Editing a minibinder against a BON domain-containing protein

The target is a BON domain-containing protein from a Chloroflexota bacterium.

Target sequence, possibly a single domain: MKEPNDYAGEHLRDQLIHDPRLHEQDLTVRVEETRVTVGGRVSTPERQRAVTLAAQELMPGKEIANETVVVAQDEPEPGGDERMA

Starting binder: GSARLSPDEEAFNRFYYLNPAGRRAYDRLEREAFERLPSAEKLRAFFLRVYELIRRVEAGMSLDDFEREARAAMREILA

The structures here are computed, so read every effect on binding as a prediction, not a measurement.

What does p.Leu43Arg/p.Tyr51Ser do to the starting binder, our template? Binder Leu43 rests against target Arg21, while binder Tyr51 touches target Pro20 and hydrogen-bonds to target His23.

Prediction: This candidate is expected to be a much weaker binder. It has no reliable placement on the target. Repulsion between two arginines, loss of the tyrosine ring, or both could be responsible.

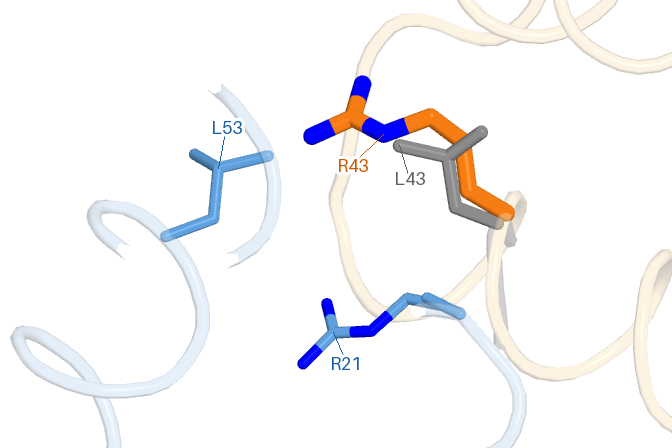
The edit p.Leu43Arg is overlaid on the template's pose, with the old side chain gray, the new one orange, and target Arg21 and Leu53 blue. Throughout, dashed lines are the polar contacts of just the one model drawn; a bond that most other predictions lack is treated as absent in the text.

How about p.Phe34Glu/p.Ala40Trp/p.Phe47Gln? In the binder, Phe34 lies against target Glu46 and Ala50, Ala40 grazes target Arg21 and Glu57, and Phe47 covers target Pro20 and Arg21.

Prediction: Predicted binding is far weaker, and no dependable complex emerges. Making both rings polar probably sacrifices nonpolar packing, though the bulky tryptophan may also interfere.

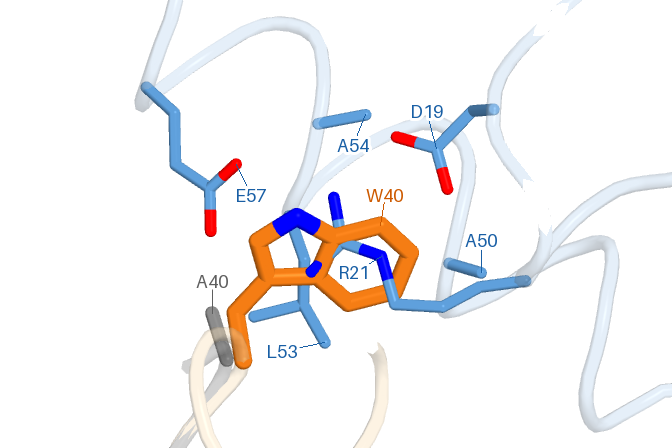
Here p.Ala40Trp is overlaid near target Arg21, Leu53 and Glu57.

What follows from p.Glu30His/p.Phe34Tyr? Binder Glu30 hydrogen-bonds to target Thr44 and forms a salt bridge with target Arg47, despite the like charge of nearby target Glu46, which binder Phe34 also touches.

Prediction: Predicted affinity is much lower, with the pose uncertain. Histidine lacks the negative charge for the salt bridge, and tyrosine's hydroxyl may be hard to accommodate.

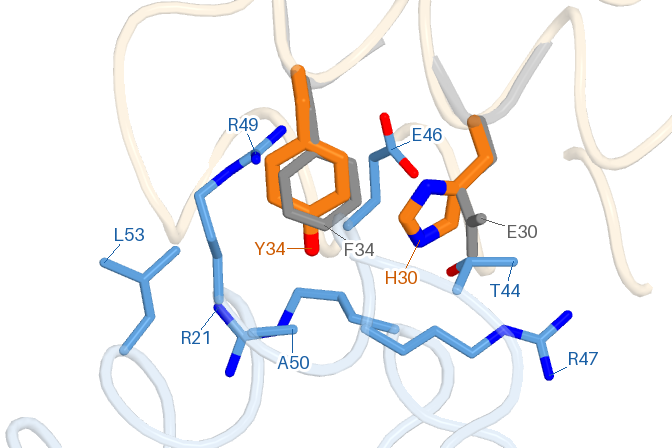
An overlay shows p.Glu30His/p.Phe34Tyr by target Thr44, Glu46, Arg47 and Ala50.

What would you expect of p.Tyr16Glu/p.Phe47Ile? Binder Tyr16 leans on target Ser43 and Arg47, and binder Phe47 on target Pro20 and Arg21.

Prediction: The candidate is predicted to bind more weakly. Its Glu16 forms a salt bridge with target Arg47, and its Ile47 touches target Pro20, Arg21 and His23. Binder Asn13 gains a hydrogen bond to target Gln25, while binder Arg44 stops packing against target Arg21. The new contacts apparently do not repay the loss of two broad rings.

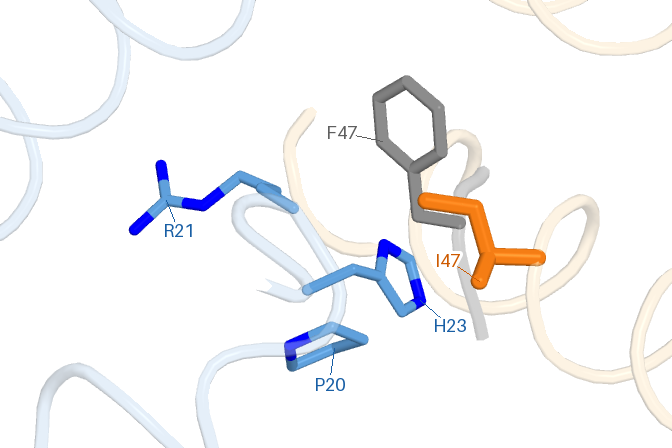
Target Pro20, Arg21 and His23 appear with p.Phe47Ile.

And p.Leu18Gly/p.Glu52Pro? Neither Leu18, in the binder's first helix, nor Glu52, in its third, keeps up any contact with the target.

Prediction: Predicted binding is stronger, and this candidate becomes the template. The new residues also stay off the target. Binder Tyr17 gains a hydrogen bond to target Arg47, and binder Tyr51 loses its bond to target His23. Glycine and proline usually destabilize helices, so a backbone adjustment is conceivable, but the contacts do not explain the gain.

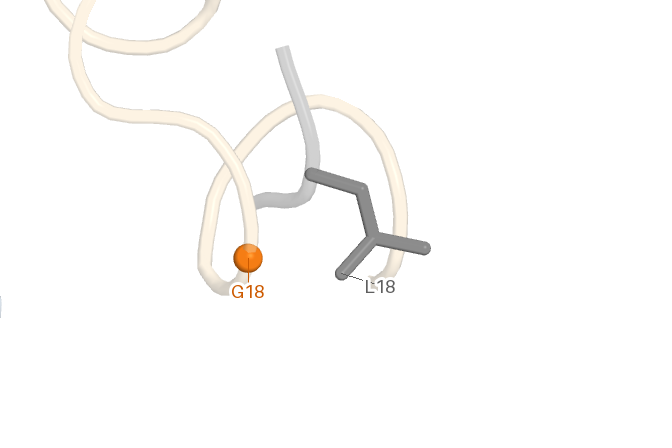
The edit p.Leu18Gly has no target residue near enough to draw.

Where does p.Arg4Tyr/p.Glu30Gln lead? Arg4, in a binder loop, makes a backbone hydrogen bond with target His18, and binder Glu30 engages target Thr44 and Arg47.

Prediction: Predicted affinity is far lower, and the binder's position is unresolved. Glutamine keeps glutamate's shape without its charge, which suggests that the salt bridge matters, although the loop edit could contribute.

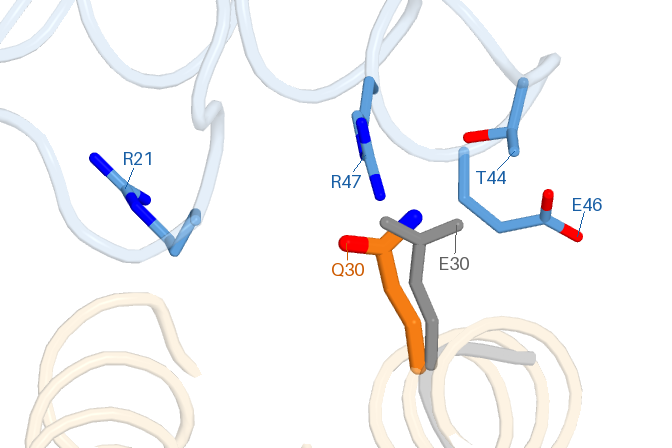
Target Thr44, Glu46 and Arg47 flank the overlaid p.Glu30Gln.

What happens with p.Tyr26Phe/p.Leu43Ile? Binder Tyr26 hydrogen-bonds to target His23, and binder Leu43 meets target Arg21.

Prediction: This candidate is predicted to bind much more weakly. No trustworthy pose is found. Phenylalanine lacks the bonding hydroxyl, and isoleucine branches closer to the backbone, so either small change might spoil the fit.

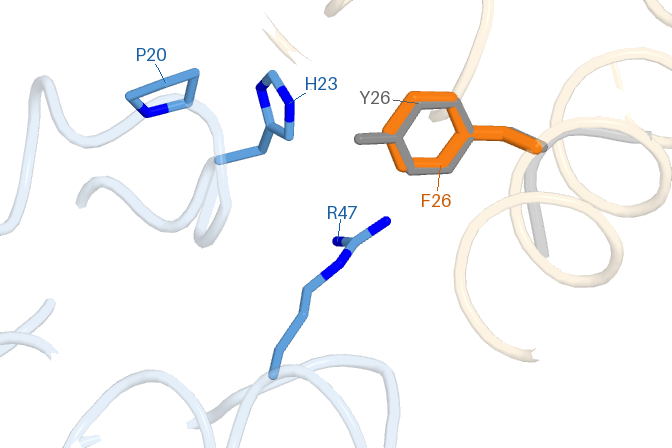
An overlay places p.Tyr26Phe near target Pro20, His23 and Arg47.

How does p.Ser2Leu/p.Tyr17Ile/p.Ala40Asp fare? Binder Ser2 has no lasting contact, and binder Ala40 skims target Arg21 and Glu57. Binder Tyr17 hydrogen-bonds to the target's Glu24, Ser43, Arg47 and His23 backbone.

Prediction: Predicted affinity is essentially unchanged, so the template stays. Binder Leu2 remains free and binder Ile17 only brushes target Gln73. Binder Asp40 forms a salt bridge with target Arg21, though close to negative target Glu57, and binder Glu30 adds packing against target Arg47. Gains may offset losses, or the tyrosine's bonds may be worth little.

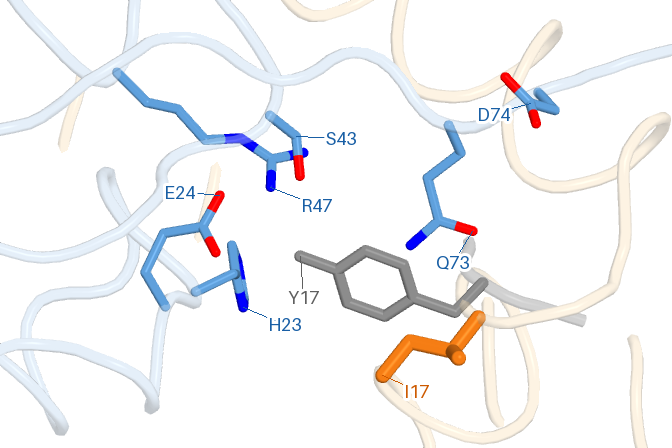
Here p.Tyr17Ile appears with target His23, Ser43, Arg47 and Gln73.

What about p.Phe12Leu/p.Glu30Lys? Binder Phe12 sits against target His23, while binder Glu30 pairs with target Arg47.

Prediction: Predicted binding is much weaker, with no convincing complex. Lysine puts a positive charge where it probably repels the arginine, and leucine cannot offer the histidine a flat ring.

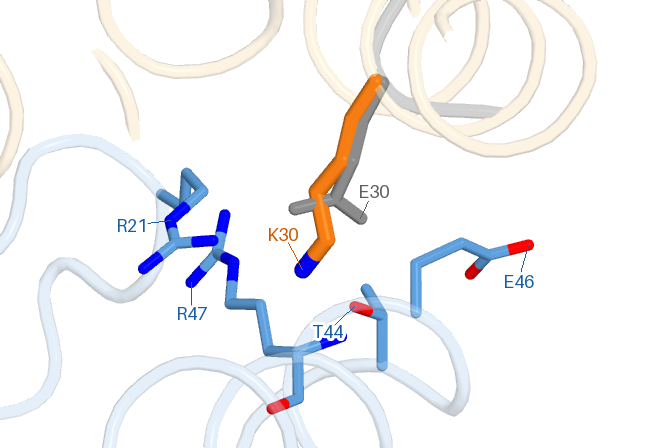
The overlaid p.Glu30Lys is shown with target Thr44, Glu46 and Arg47.

And if the edits are p.Phe12Leu/p.Tyr17Phe? Both original binder rings contact target His23, and the tyrosine also bonds to target Glu24, Ser43 and Arg47.

Prediction: The candidate is expected to be a far weaker binder and cannot be placed reliably. Lost ring packing, the missing hydroxyl, or both may account for this.

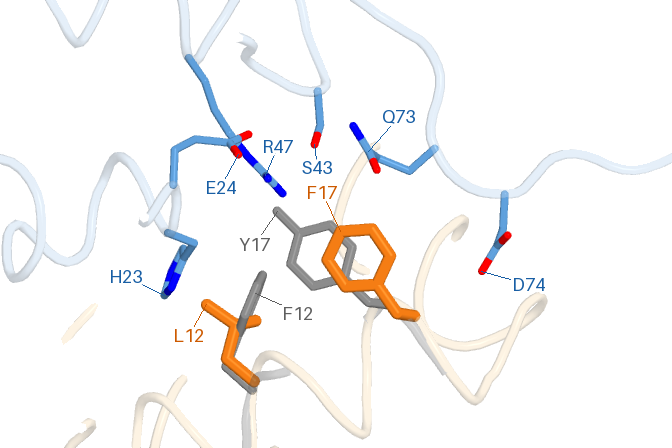
An overlay shows p.Phe12Leu/p.Tyr17Phe with target His23, Glu24, Ser43 and Arg47.

What comes of p.Arg23Phe/p.Phe47Leu? Binder Arg23 lightly contacts target Gln73 and Asp74, and binder Phe47 covers target Pro20 and Arg21.

Prediction: Predicted affinity is much lower, and the arrangement is uncertain. Phenylalanine may suit that polar, acidic patch poorly, while leucine may cover the proline less well than a ring.

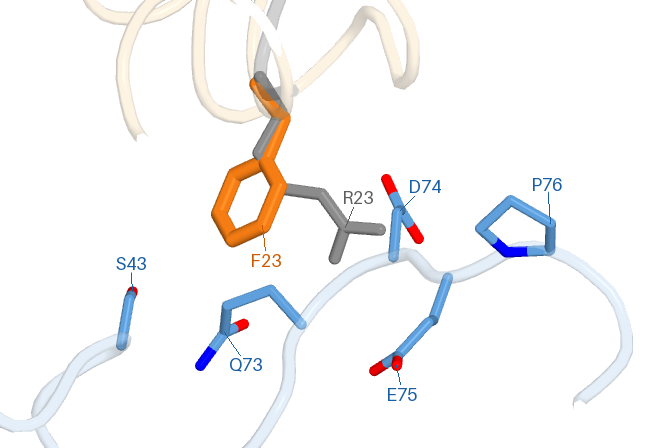
Target Gln73, Asp74 and Glu75 accompany the overlaid p.Arg23Phe.

How would you judge p.Phe34Asp/p.Ala40Pro? Binder Phe34 presses on target Glu46 and Ala50, whereas binder Ala40 hardly reaches target Arg21 and Glu57.

Prediction: Predicted binding is far weaker, without a credible pose. Aspartate probably trades packing for repulsion from target Glu46, and proline may disturb the binder's third helix.

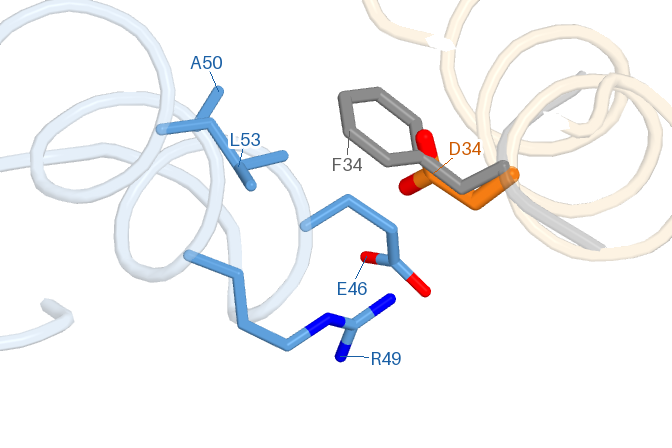
Here p.Phe34Asp is overlaid beside target Glu46, Arg49, Ala50 and Leu53.

What does p.Tyr17Phe/p.Leu48Asp do? Binder Tyr17 bonds to target His23, Glu24, Ser43 and Arg47, and binder Leu48 rests on target Pro20.

Prediction: The candidate is expected to be a weaker binder. Its Phe17 merely grazes target His23 and Ser43, while its Asp48 still meets target Pro20. Binder Glu30 gains packing against target Arg47, and binder Tyr51 regains its bond to target His23. The lost hydroxyl or a charge against nonpolar proline may outweigh these. The larger drop when p.Tyr17Phe comes with p.Phe12Leu suggests that binder Phe12 matters.

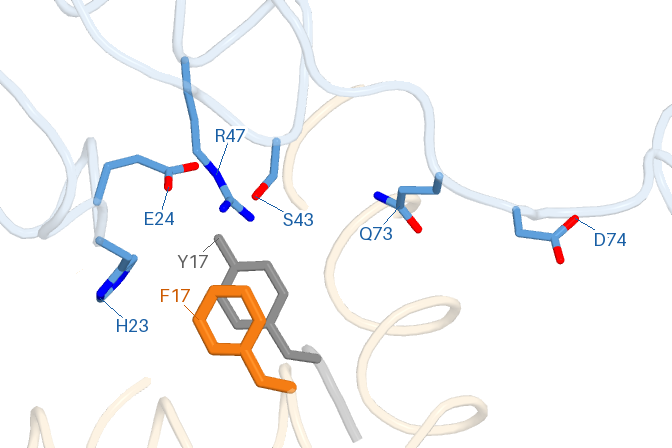
Target His23, Glu24, Ser43 and Arg47 are drawn around p.Tyr17Phe.

What of p.Ser2Ala/p.Phe12Ile/p.Leu48Arg? In the binder, Ser2 has no regular partner, Phe12 touches target His23, and Leu48 touches target Pro20.

Prediction: This candidate is predicted to bind far more weakly, and its placement is doubtful. That again fits a need for the ring at binder position 12, although the new arginine could also be unfavorable.

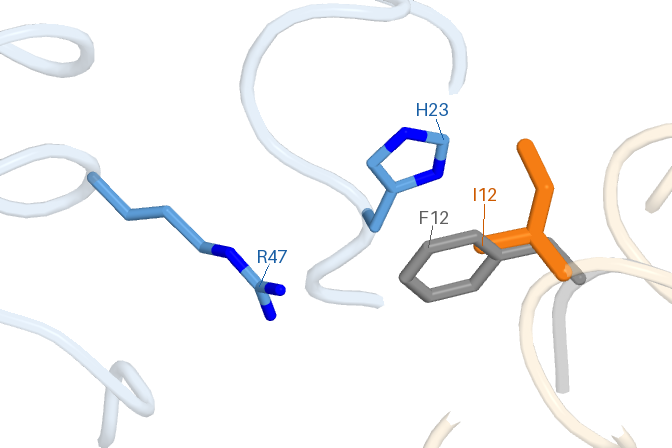
An overlay sets p.Phe12Ile beside target His23 and Arg47.

How does p.Asn13Gln/p.Ile77Val compare with the template? Binder Asn13 just reaches target Gln25, and Ile77, in the binder's fourth helix, has no persistent target contact.

Prediction: Predicted affinity is higher, and both edits enter the template. Binder Gln13 brushes target His23 and Gln25, while binder Val77 stays clear. Binder Ala40 gains a backbone hydrogen bond with target Arg21, and binder Tyr17 loses its bond to target Arg47. Glutamine's longer reach may help, but these contacts offer no clear explanation.

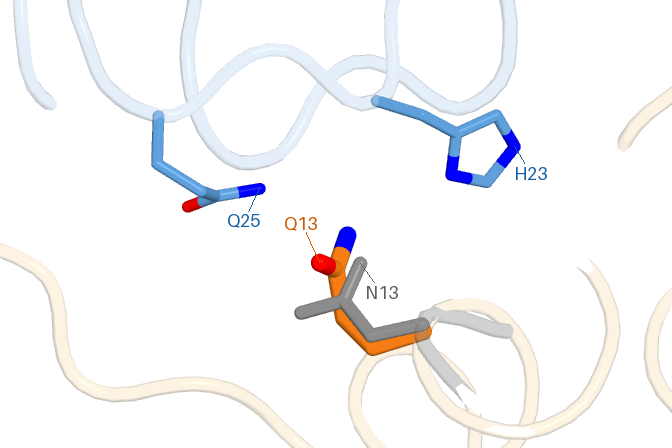
The edit p.Asn13Gln appears with target His23 and Gln25.

What is your guess for p.Gly1Ser/p.Tyr17Gln/p.Leu48Ile? Binder Gly1 has no stable contact, binder Tyr17 now only skims target His23, Glu24, Ser43 and Arg47, and binder Leu48 meets target Pro20.

Prediction: The candidate is predicted to bind more tightly and becomes the template. Its Ser1 stays free, its Gln17 hydrogen-bonds to target Gln73, and its Ile48 keeps the proline contact. Binder Gln13 bonds to the target's His23 backbone, and binder Tyr16 and Arg31 gain packing against target Ser43 and Glu46, respectively. Binder Tyr26 and Ala40 lose their bonds to target His23 and Arg21. A flexible amide may suit this polar patch, though no single edit can claim the gain.

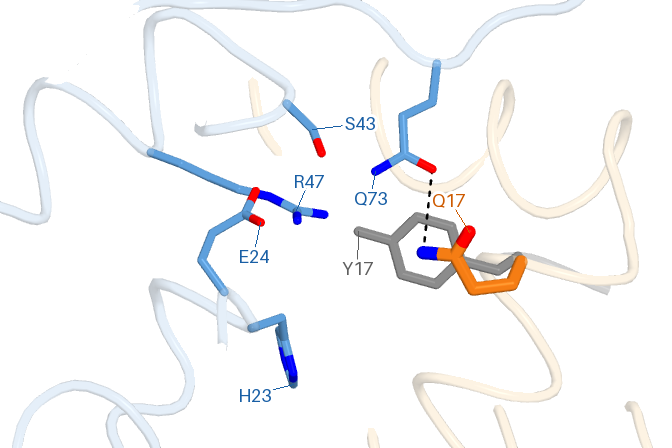
Here p.Tyr17Gln is shown with target His23, Ser43, Arg47 and Gln73.

What results from p.Glu9Tyr/p.Phe34Leu? Binder Glu9 touches and hydrogen-bonds to target His18, and binder Phe34 lies across target Glu46 and Ala50.

Prediction: Predicted binding is much weaker, leaving no well-defined complex. The histidine may lose its polar partner, and leucine, though hydrophobic, may not fill the ring's space.

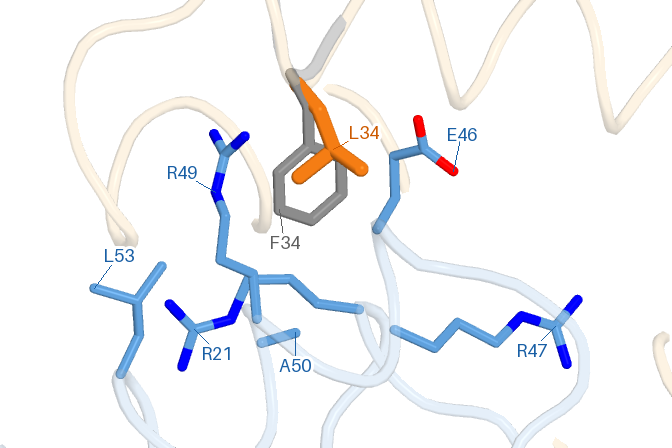
Target Glu46, Ala50 and Leu53 appear with the overlaid p.Phe34Leu.

What about three methionines, p.Phe34Met/p.Arg44Met/p.Phe47Met? Binder Phe34 contacts target Glu46 and Ala50. Binder Arg44 and Phe47 both lie against target Pro20 and Arg21, and Arg44 also forms a salt bridge with target Glu57.

Prediction: Predicted affinity is far lower, with no dependable pose. Flexible, neutral chains probably substitute poorly for two rigid rings and a charge, but their separate effects are unknown.

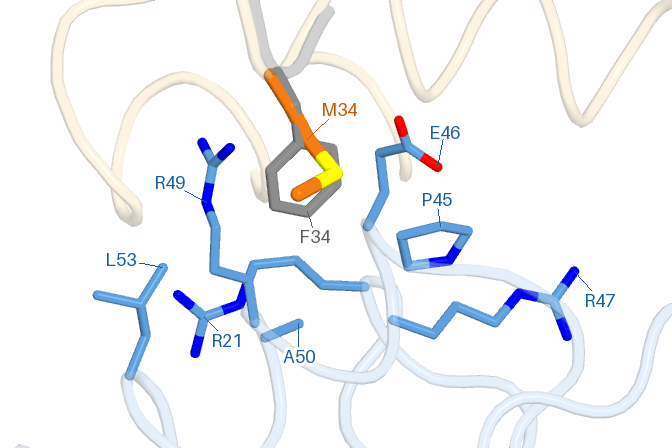
An overlay shows p.Phe34Met near target Glu46, Arg49 and Ala50.

How does p.Asp27Glu/p.Glu30Phe turn out? Binder Asp27 sits near the like charge of target Asp74, and binder Glu30 bonds to target Thr44 and Arg47.

Prediction: This candidate is expected to be a much weaker binder, and its position is unclear. Phenylalanine can supply neither glutamate's hydrogen bond nor its salt bridge, while binder Glu27 presumably leaves the repulsion in place.

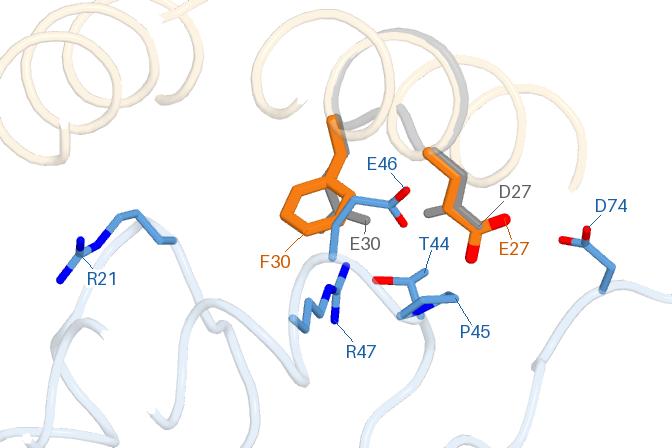
Here p.Asp27Glu/p.Glu30Phe is overlaid with target Thr44, Arg47 and Asp74.

The best design overall carries p.Gly1Ser/p.Asn13Gln/p.Tyr17Gln/p.Leu18Gly/p.Leu48Ile/p.Glu52Pro/p.Ile77Val. Its predicted binding is far stronger than the starting binder's, and its interface is modelled with confidence.

Best design: SSARLSPDEEAFQRFYQGNPAGRRAYDRLEREAFERLPSAEKLRAFFIRVYPLIRRVEAGMSLDDFEREARAAMREVLA

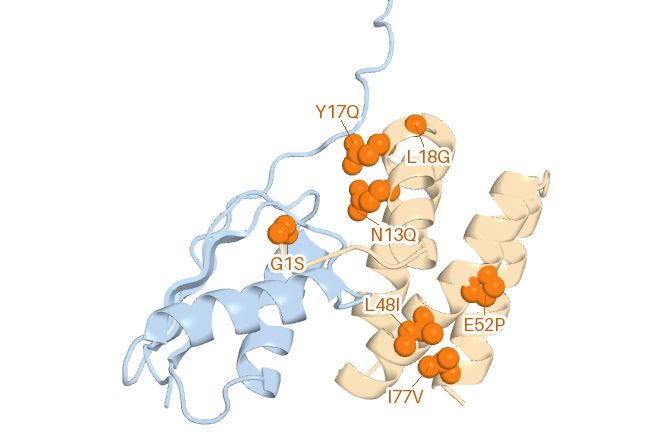
The whole complex shows the target in pale blue, the binder in pale orange, and side chains changed from the start as orange spheres.

So what does this target want? The predictions favor an acid at binder position 30, facing target Thr44 and Arg47. They favor phenylalanines at binder position 12 against target His23, at 34 against target Glu46 and Ala50, and at 47 against target Pro20 and Arg21, with nonpolar neighbors at 43 and 48. Around these, the best design uses polar side chains: binder Glu9 for target His18, binder Gln13 for target His23 and Gln25, binder Gln17 for target Gln73, and binder Arg23 and Arg44 for target Asp74 and Glu57, respectively.

The predictions argue against removing the negative charge at binder position 30, replacing those phenylalanines even with other hydrophobic residues, or putting charges at 43 and 48. Candidates lacking binder Tyr16, Tyr26 or Tyr51 also have lower predicted affinity. Because every candidate combines edits, each of these preferences remains an inference.